# Shaping a nanobody against a bacterial SinR family protein

The target, a bacterial SinR family protein or one domain of it: MLLLITYDLKKPGQDYSKLYEAIKSEGWWWHHLDSTWIVKTNNGPEHWYNKLSQHLDANDYIFICELKDNYYGFLPNKAWEWLKDAFNR

The starting nanobody: QVQLQESGGGLVQAGGSLRLSCAASGTLSSLYWVGWYRQAPGKERELVAGITNGGSTDYADSVKSRFTISRDNAKNTVYLQMNSLKPEDTAVYYCAAKSGRYRLLSYWGQGTQVTVSS

Structure prediction before any mutation:
């Protein structure tokens, strides 16, 4: 399945590198918007929340949902090619 | 107020087994979710397994089929049975909990060392 992960990170100057490493951890990730990632995974939204929330504090927000193959927008060509490949594999 | 204490760590040969325990002060059934995390030397802490108050379980891909999480509310304890241990399972193991489905992790244990020798 494909999951969209989006967040508001509210602590200025905090290093969120551990959050980003955890998002990349399964190796199949998309990051073409500042606060939004897409991952291809066999794990659901609650699994990913429990994986990622250890790197957040009470002022941060995160939302995770499953994507269907029904989307549209304006993005770089590489972003669209990744989505095409991820839904077809 | 809930406090978590891990136990059951130690040194074990590759292919061996250990059972970790996470004892909770207070009522374990008041915690929506309890999970095990691990941090190997030089690596980031990672989710290993989790269990809800309803008994639904979840596992990291790297430990599926080898590890089993369970909870015993009468004993206020969550267990992690670790079988077929590998050197890469060497880490400090932490239990952690959240009180509600949409809450952050609020309770952490101090950790227990697991060392798997080849």
């Amino acid at each position: 399945m494909l999951l969209l992960i989006t967040y508001d990170l509210k602590k200025p100057g905090q290093d969120y590198s551990k959050l980003y490493e955890a998002i990349k951890s399964e190796g199949w990730w998309w990051h073409h918007l500042d606060s939004t990632w897409i991952v291809k995974t066999n794990n659901g939204p609650e699994h990913w929340y429990n994986k990622l929330s250890q790197h957040l504090d009470a002022n941060d927000y995160i939302f995770i949902c499953e994507l269907k193959d029904n989307y549209y927008g304006f993005l770089p060509n590489k972003a669209w090619e990744w989505l095409k490949d991820a839904f077809n594999r | 107020q809930v406090q978590l204490q891990e136990s059951g760590g130690g040194l074990v040969q590759a292919g061996g087994s250990l059972r970790l325990s996470c004892a909770a002060s207070g009522t374990l059934s008041s915690l929506y979710w309890v999970g095990w995390y691990r941090q190997a030397p030089g690596k980031e802490r990672e989710l290993v397994a989790g269990i809800t108050n309803g008994g639904s379980t979840d596992y990291a891909d790297s430990v599926k089929s080898r590890f089993t999480i369970s909870r015993d509310n009468a004993k206020n304890t969550v267990y992690l049975q670790m079988n077929s241990l590998k050197p890469e399972d060497t880490a400090v193991y932490y239990c952690a909990a959240k009180s509600g489905r949409y809450r952050l992790l609020s309770y952490w244990g101090q950790g227990t060392q697991v060392t798997v020798s080849s």

The site centres on a helical stretch of the target from Glu46 to His55, with Asp57 and Ala58 in the adjoining loop. The nanobody meets it with its framework and all three binding loops, CDR1, CDR2 and CDR3. Residues are numbered sequentially along each chain, without an antibody numbering scheme.

All structures and effects on binding here come from computation, not experiment. Each mutant changes the nanobody and is compared with the parent sequence, the best design up to that point.

## CDR3 and the target helix

Mutant 1. The binder's Lys98 hydrogen-bonds to target Asn50. What happens on changing lysine 98 to tyrosine?

Result: The change is expected to hurt binding badly, and no reliable binding pose emerges. A rigid, neutral ring is probably a poor substitute for a flexible, positive side chain near the target's acidic Glu46.

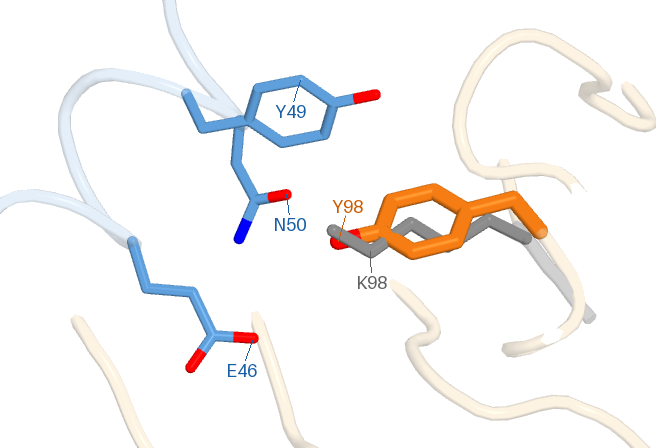
Lysine 98 to tyrosine, overlaid on the parent pose, with the old side chain gray, the new one orange and target Glu46, Tyr49 and Asn50 blue. Only one of the repeated predictions is pictured each time, with dashes for its possible hydrogen bonds; a bond that most other predictions lack is treated as absent in the text.

Mutant 2. What about changing that same partner of target Asn50 another way, lysine 98 to arginine?

Result: This is expected to help, and the mutant becomes the parent sequence. Arg98 keeps the hydrogen bond, adds a salt bridge to target Glu46 and rests against target Tyr49. Arginine's broad, flat, charged tip likely lets it span neighbouring helix turns that lysine does not reach together.

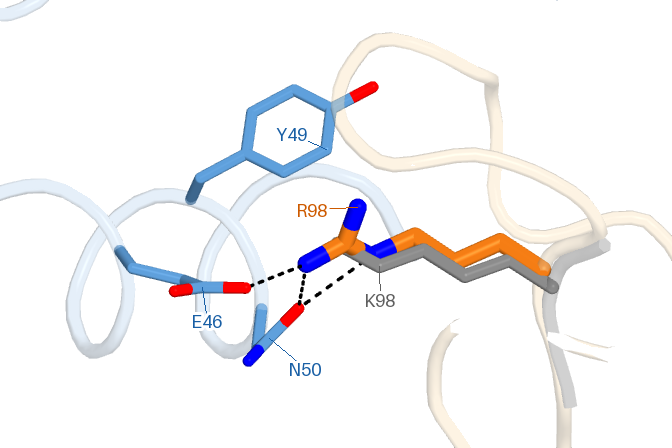
Lysine 98 to arginine, beside target Glu46, Tyr49 and Asn50.

Mutant 3. Alongside Arg98, the binder's Trp33 lies against target Asn50, and its Leu104 against target Asp57 and Ala58. What comes of changing tryptophan 33 to histidine, arginine 98 to tyrosine and leucine 104 to valine?

Result: Together they are expected to hurt severely, leaving no convincing complex. Tyr98 is already damaging alone, so the other two changes cannot be judged.

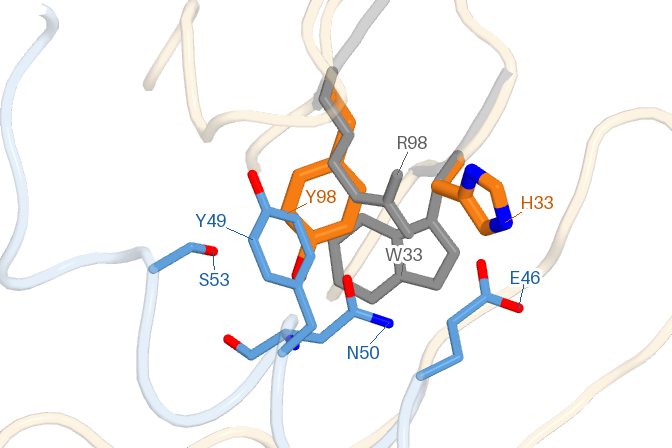
Tryptophan 33 to histidine and arginine 98 to tyrosine, overlaid near target Glu46, Tyr49 and Asn50.

## Around target Glu46 and His47

Mutant 4. In CDR2, Asp58 touches target His47 and hydrogen-bonds to it. Does changing aspartate 58 to serine matter?

Result: Predicted binding is about the same, so the parent sequence keeps Asp58. Serine makes both contacts, and the binder's Asp61 gains a hydrogen bond to target Asn43. The negative charge at position 58 appears dispensable.

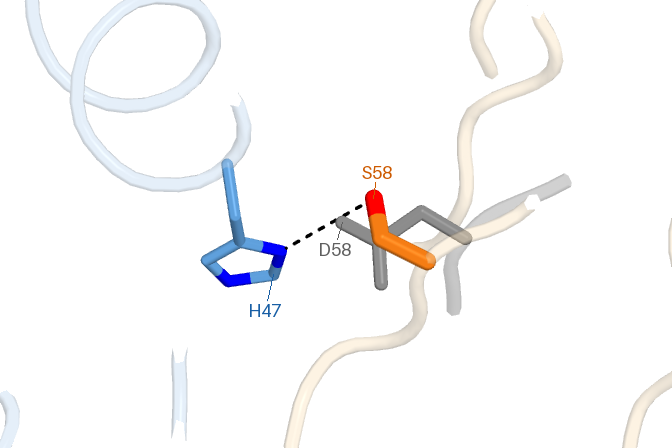
Aspartate 58 to serine, beside target His47.

Mutant 5. In CDR1, Tyr32 hydrogen-bonds to target Glu46. How does changing tyrosine 32 to lysine play out?

Result: It is expected to hurt a great deal, and the nanobody cannot be placed with confidence. Lysine could in principle pair with glutamate, but opposite charge apparently does not replace the shape and hydroxyl of tyrosine.

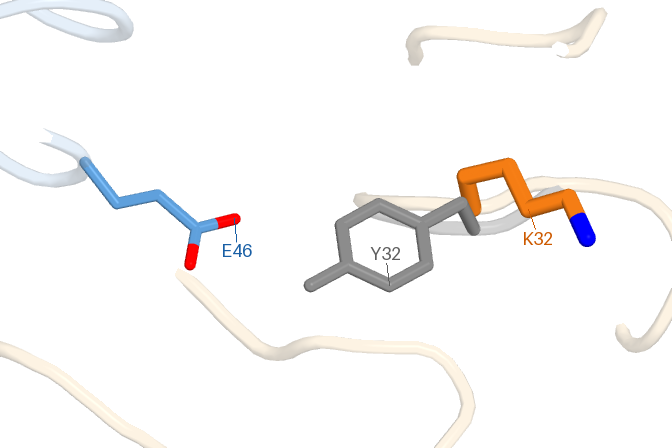
Tyrosine 32 to lysine, overlaid near target Glu46.

Mutant 6. The binder's Tyr32 and Arg98 share target Glu46, while its Leu104 meets the target loop. What if we change tyrosine 32 to arginine, arginine 98 to tyrosine and leucine 104 to tyrosine?

Result: This set is expected to hurt heavily and yields no dependable pose. An arginine at 32 does not seem to compensate for the one lost at 98, at least in this combination.

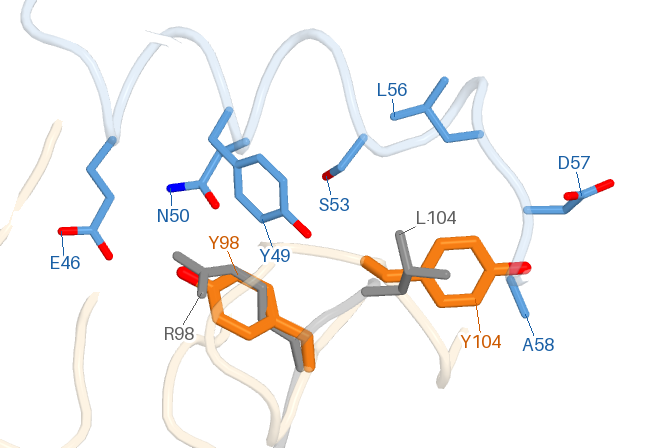
Leucine 104 to tyrosine and arginine 98 to tyrosine, overlaid near target Glu46, Tyr49, Asp57 and Ala58.

Mutant 7. The binder's Asp58 contacts target His47, its Arg98 the middle of the site, and its Leu104 the target loop. How about aspartate 58 to proline, arginine 98 to tyrosine and leucine 104 to histidine?

Result: These changes are expected to hurt sharply, with no clear docking arrangement. Tyr98 could account for that, although proline may also distort the strand carrying position 58.

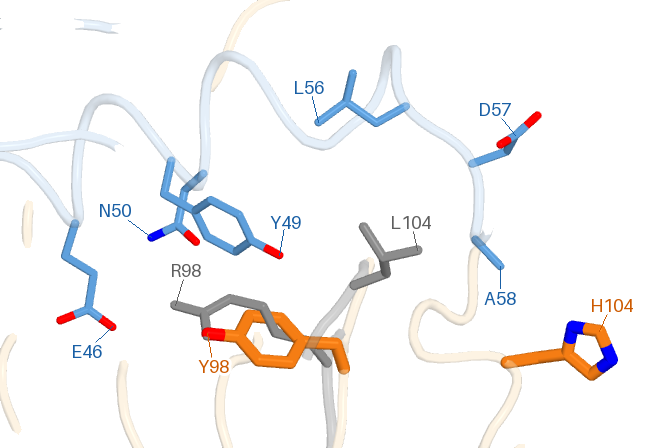
Leucine 104 to histidine and arginine 98 to tyrosine, overlaid near target Glu46, Tyr49, Asp57 and Ala58.

Mutant 8. The binder's Trp33 touches target Asn50, its Asp58 bonds to target His47, and its Arg103 makes a backbone hydrogen bond to target Tyr49. What follows from tryptophan 33 to tyrosine, aspartate 58 to tyrosine and arginine 103 to alanine?

Result: The trio is expected to help, and all three enter the parent sequence. Tyr33 and Ala103 preserve the earlier contacts. Tyr58 now hydrogen-bonds to target Glu46 and lies against both Glu46 and His47, while the binder's Tyr32 also settles against Glu46. Fuller coverage of that glutamate is a plausible reason, but no single change can take the credit.

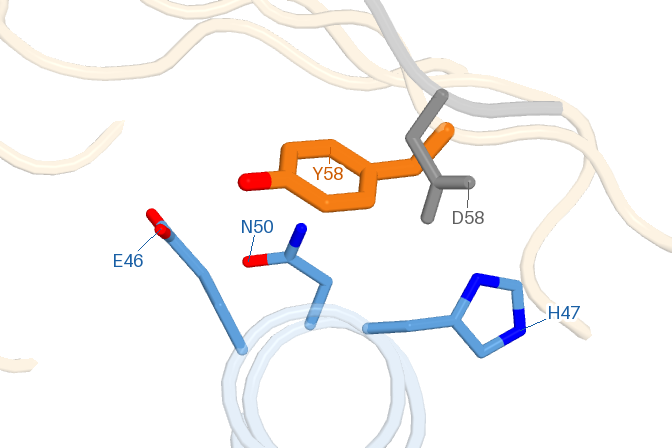
Aspartate 58 to tyrosine, beside target Glu46, His47 and Asn50.

Mutant 9. The binder's Tyr58 and Arg98 both engage target Glu46, while its Tyr59 only grazes target His47. What is the effect of tyrosine 58 to glutamine, tyrosine 59 to glutamine and arginine 98 to leucine?

Result: They are expected to hurt greatly, and no trustworthy complex appears. Leucine cannot form a salt bridge and glutamine lacks a ring, so a lost hold on Glu46 is a likely contributor.

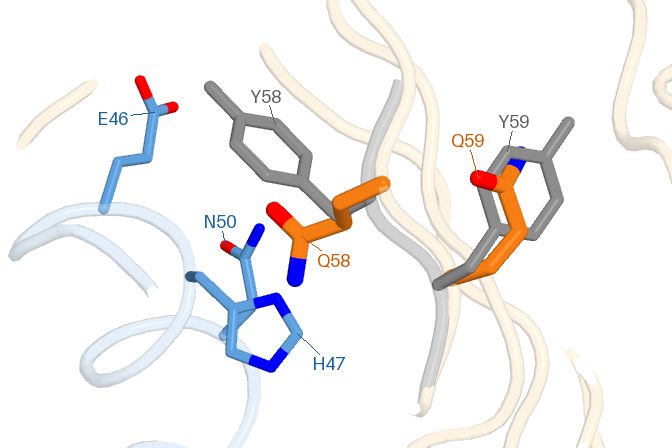
Tyrosines 58 and 59 to glutamine, overlaid near target Glu46, His47 and Asn50.

## Target Gln54 and the adjoining loop

Mutant 10. The binder's Tyr33 and Arg98 meet target Asn50, and its Leu105 sits against target Gln54. What about tyrosine 33 to proline, arginine 98 to histidine and leucine 105 to glutamate?

Result: The combination is expected to hurt badly, leaving the pose uncertain. Any of the three might contribute: proline constrains the backbone, histidine is short and mostly neutral, and glutamate puts charge into a packing position.

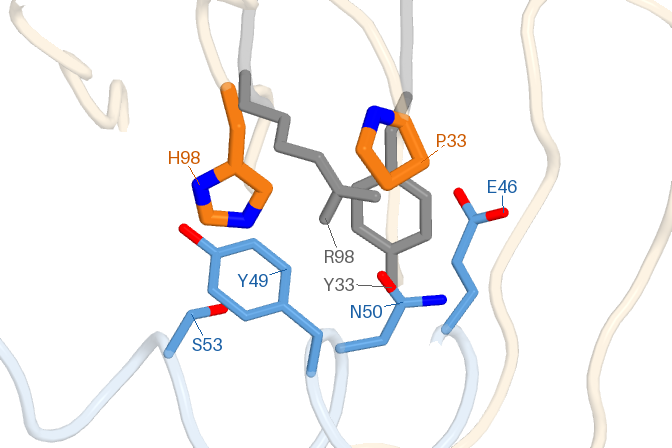
Arginine 98 to histidine and tyrosine 33 to proline, overlaid near target Glu46, Tyr49 and Asn50.

Mutant 11. What if only that neighbour of target Gln54 changes, leucine 105 to valine?

Result: Even this modest swap is expected to hurt severely. Val105 only brushes target Asn50, Ser53 and Gln54. The binder's Tyr32 loses its contacts with target Glu46, its Leu104 trades target Ala58 for Leu56, and its Tyr102 gains a backbone hydrogen bond to target Tyr49. Valine is shorter and branches closer to the backbone, which may shift how the whole nanobody sits.

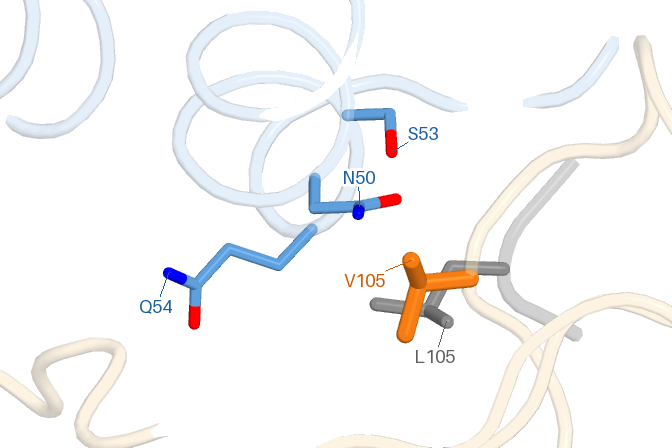
Leucine 105 to valine, beside target Asn50, Ser53 and Gln54.

Mutant 12. The binder's Tyr58 bonds to target Glu46, its Tyr59 skims target His47, and its Leu104 touches target Asp57 and Ala58. How do tyrosine 58 to phenylalanine, tyrosine 59 to asparagine and leucine 104 to glutamate fare?

Result: As a group they are expected to hurt heavily, with no credible pose. Phenylalanine lacks the hydrogen-bonding hydroxyl, and Glu104 may be repelled by target Asp57, though these effects cannot be separated.

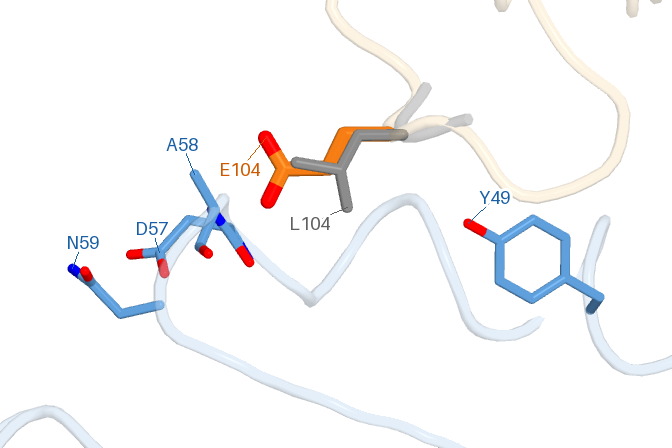
Leucine 104 to glutamate, overlaid near target Tyr49, Asp57 and Ala58.

## CDR1 and its neighbours

Mutant 13. The binder's Tyr32 holds target Glu46, its Tyr33 touches target Asn50, and its Tyr59 lies just within reach of target His47. What happens with tyrosine 32 to serine, tyrosine 33 to phenylalanine and tyrosine 59 to proline?

Result: This is expected to hurt a great deal, and the modelled contacts are unreliable. Serine may be too short to reach Glu46, and proline may disturb the backbone.

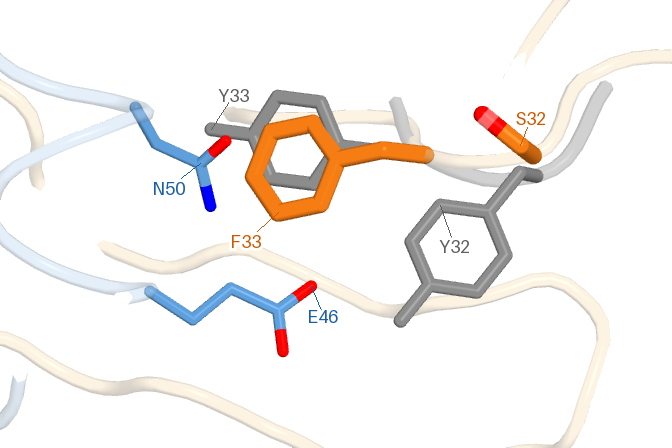
Tyrosine 33 to phenylalanine and tyrosine 32 to serine, beside target Glu46 and Asn50.

Mutant 14. What does a lone change opposite target Glu46 do, tyrosine 32 to leucine?

Result: By itself it is expected to hurt sharply, giving no well-defined complex. With lysine and leucine both faring poorly, this position probably needs tyrosine's ring, its hydroxyl or both.

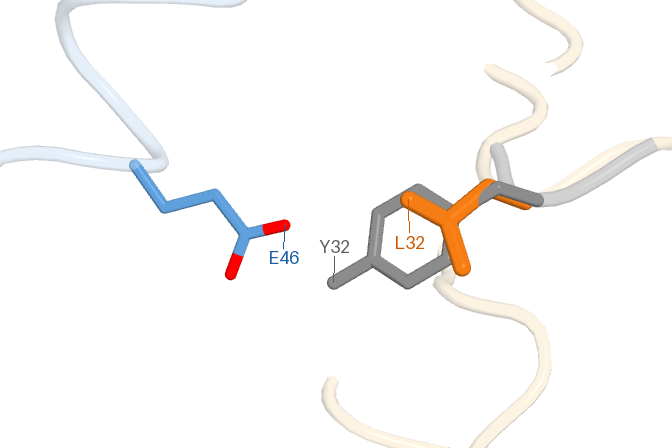
Tyrosine 32 to leucine, beside target Glu46.

Mutant 15. The binder's Tyr33 rests on target Asn50, while its Thr52 and Tyr102 lightly contact target Glu46 and Tyr49, respectively. What about tyrosine 33 to lysine, threonine 52 to lysine and tyrosine 102 to alanine?

Result: The three are expected to hurt greatly, and no firm pose emerges. Losing the ring at 33 may matter, but the parent's contacts do not single out a cause.

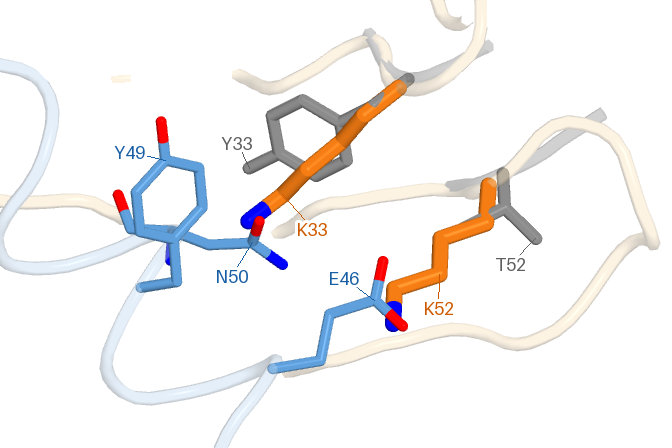
Tyrosine 33 and threonine 52 to lysine, overlaid near target Glu46, Tyr49 and Asn50.

Mutant 16. The binder's Tyr32, Tyr58 and Arg98 converge on target Glu46. What comes of tyrosine 32 to leucine, tyrosine 58 to arginine and arginine 98 to lysine?

Result: Replacing all three is expected to hurt badly, with no reliable placement. Leu32 is damaging alone and Lys98 has already compared unfavorably with arginine, so little can be inferred about Arg58.

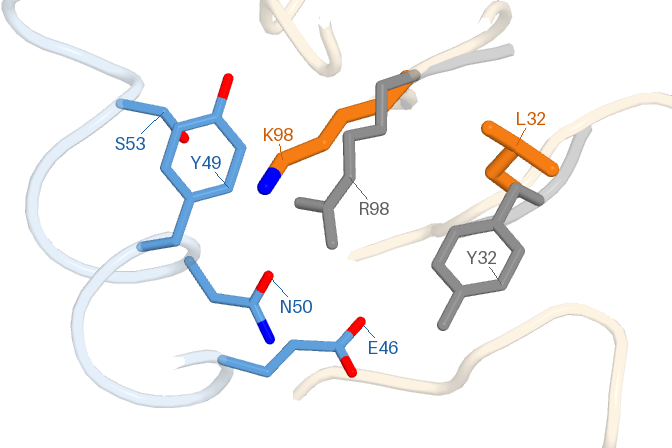
Arginine 98 to lysine and tyrosine 32 to leucine, overlaid near target Glu46, Tyr49 and Asn50.

Mutant 17. Between them, the binder's Tyr32, Tyr33 and Arg98 cover target Glu46, Tyr49 and Asn50. How about tyrosine 32 to phenylalanine, tyrosine 33 to glycine and arginine 98 to tyrosine?

Result: These too are expected to hurt severely, without a convincing pose. Removing a hydroxyl, a ring and a positive charge together probably leaves too little to hold the helix.

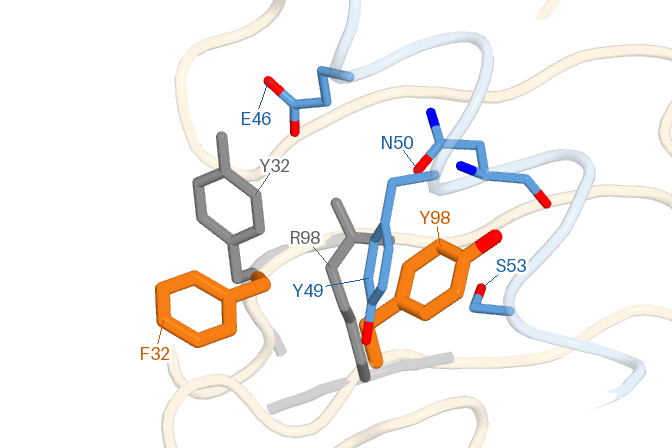
Arginine 98 to tyrosine and tyrosine 32 to phenylalanine, overlaid near target Glu46, Tyr49 and Asn50.

## The whole interface

The best design overall is mutant 8: QVQLQESGGGLVQAGGSLRLSCAASGTLSSLYYVGWYRQAPGKERELVAGITNGGSTYYADSVKSRFTISRDNAKNTVYLQMNSLKPEDTAVYYCAARSGRYALLSYWGQGTQVTVSS

It carries tryptophan 33 to tyrosine, aspartate 58 to tyrosine, lysine 98 to arginine and arginine 103 to alanine. It is predicted to bind far better than the starting nanobody, though confidence in its modelled interface is only moderate.

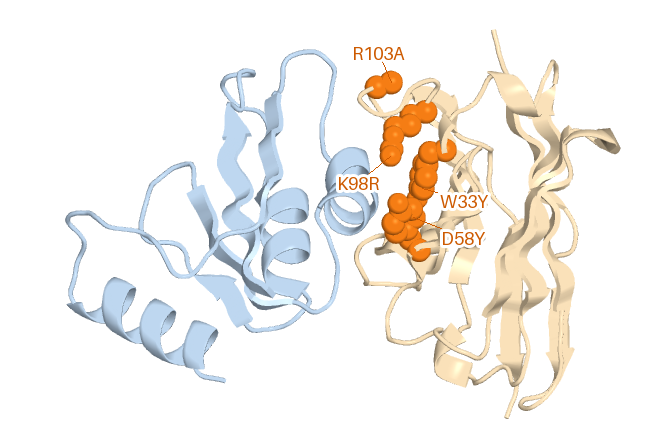
The final complex, with the target pale blue, the binder pale orange and side chains that differ from the start as orange spheres.

The predictions favor a binder that surrounds target Glu46. Arginine at 98 supplies the salt bridge while also reaching target Tyr49 and Asn50, and tyrosines at 32 and 58 add hydrogen bonds and packing. Single changes support Arg98 and Tyr32, whereas Tyr58 is supported only as part of a group. An aromatic ring at 33 suits target Asn50, and position 103, which bonds through its backbone, can be small.

Further along, the favored design keeps Leu105 against target Gln54 and Leu104 against target Asp57 and Ala58. Its framework, untested here, surrounds Gln54 with Tyr37, Arg45 and Trp108, lays Leu47 on the helix and pairs Glu44 with target Lys18.

The predictions argue most directly against tyrosine at 98, lysine or leucine at 32, and valine at 105. Prolines in CDR1 or CDR2 and glutamates at 104 or 105 also look risky, although they appear only alongside other changes.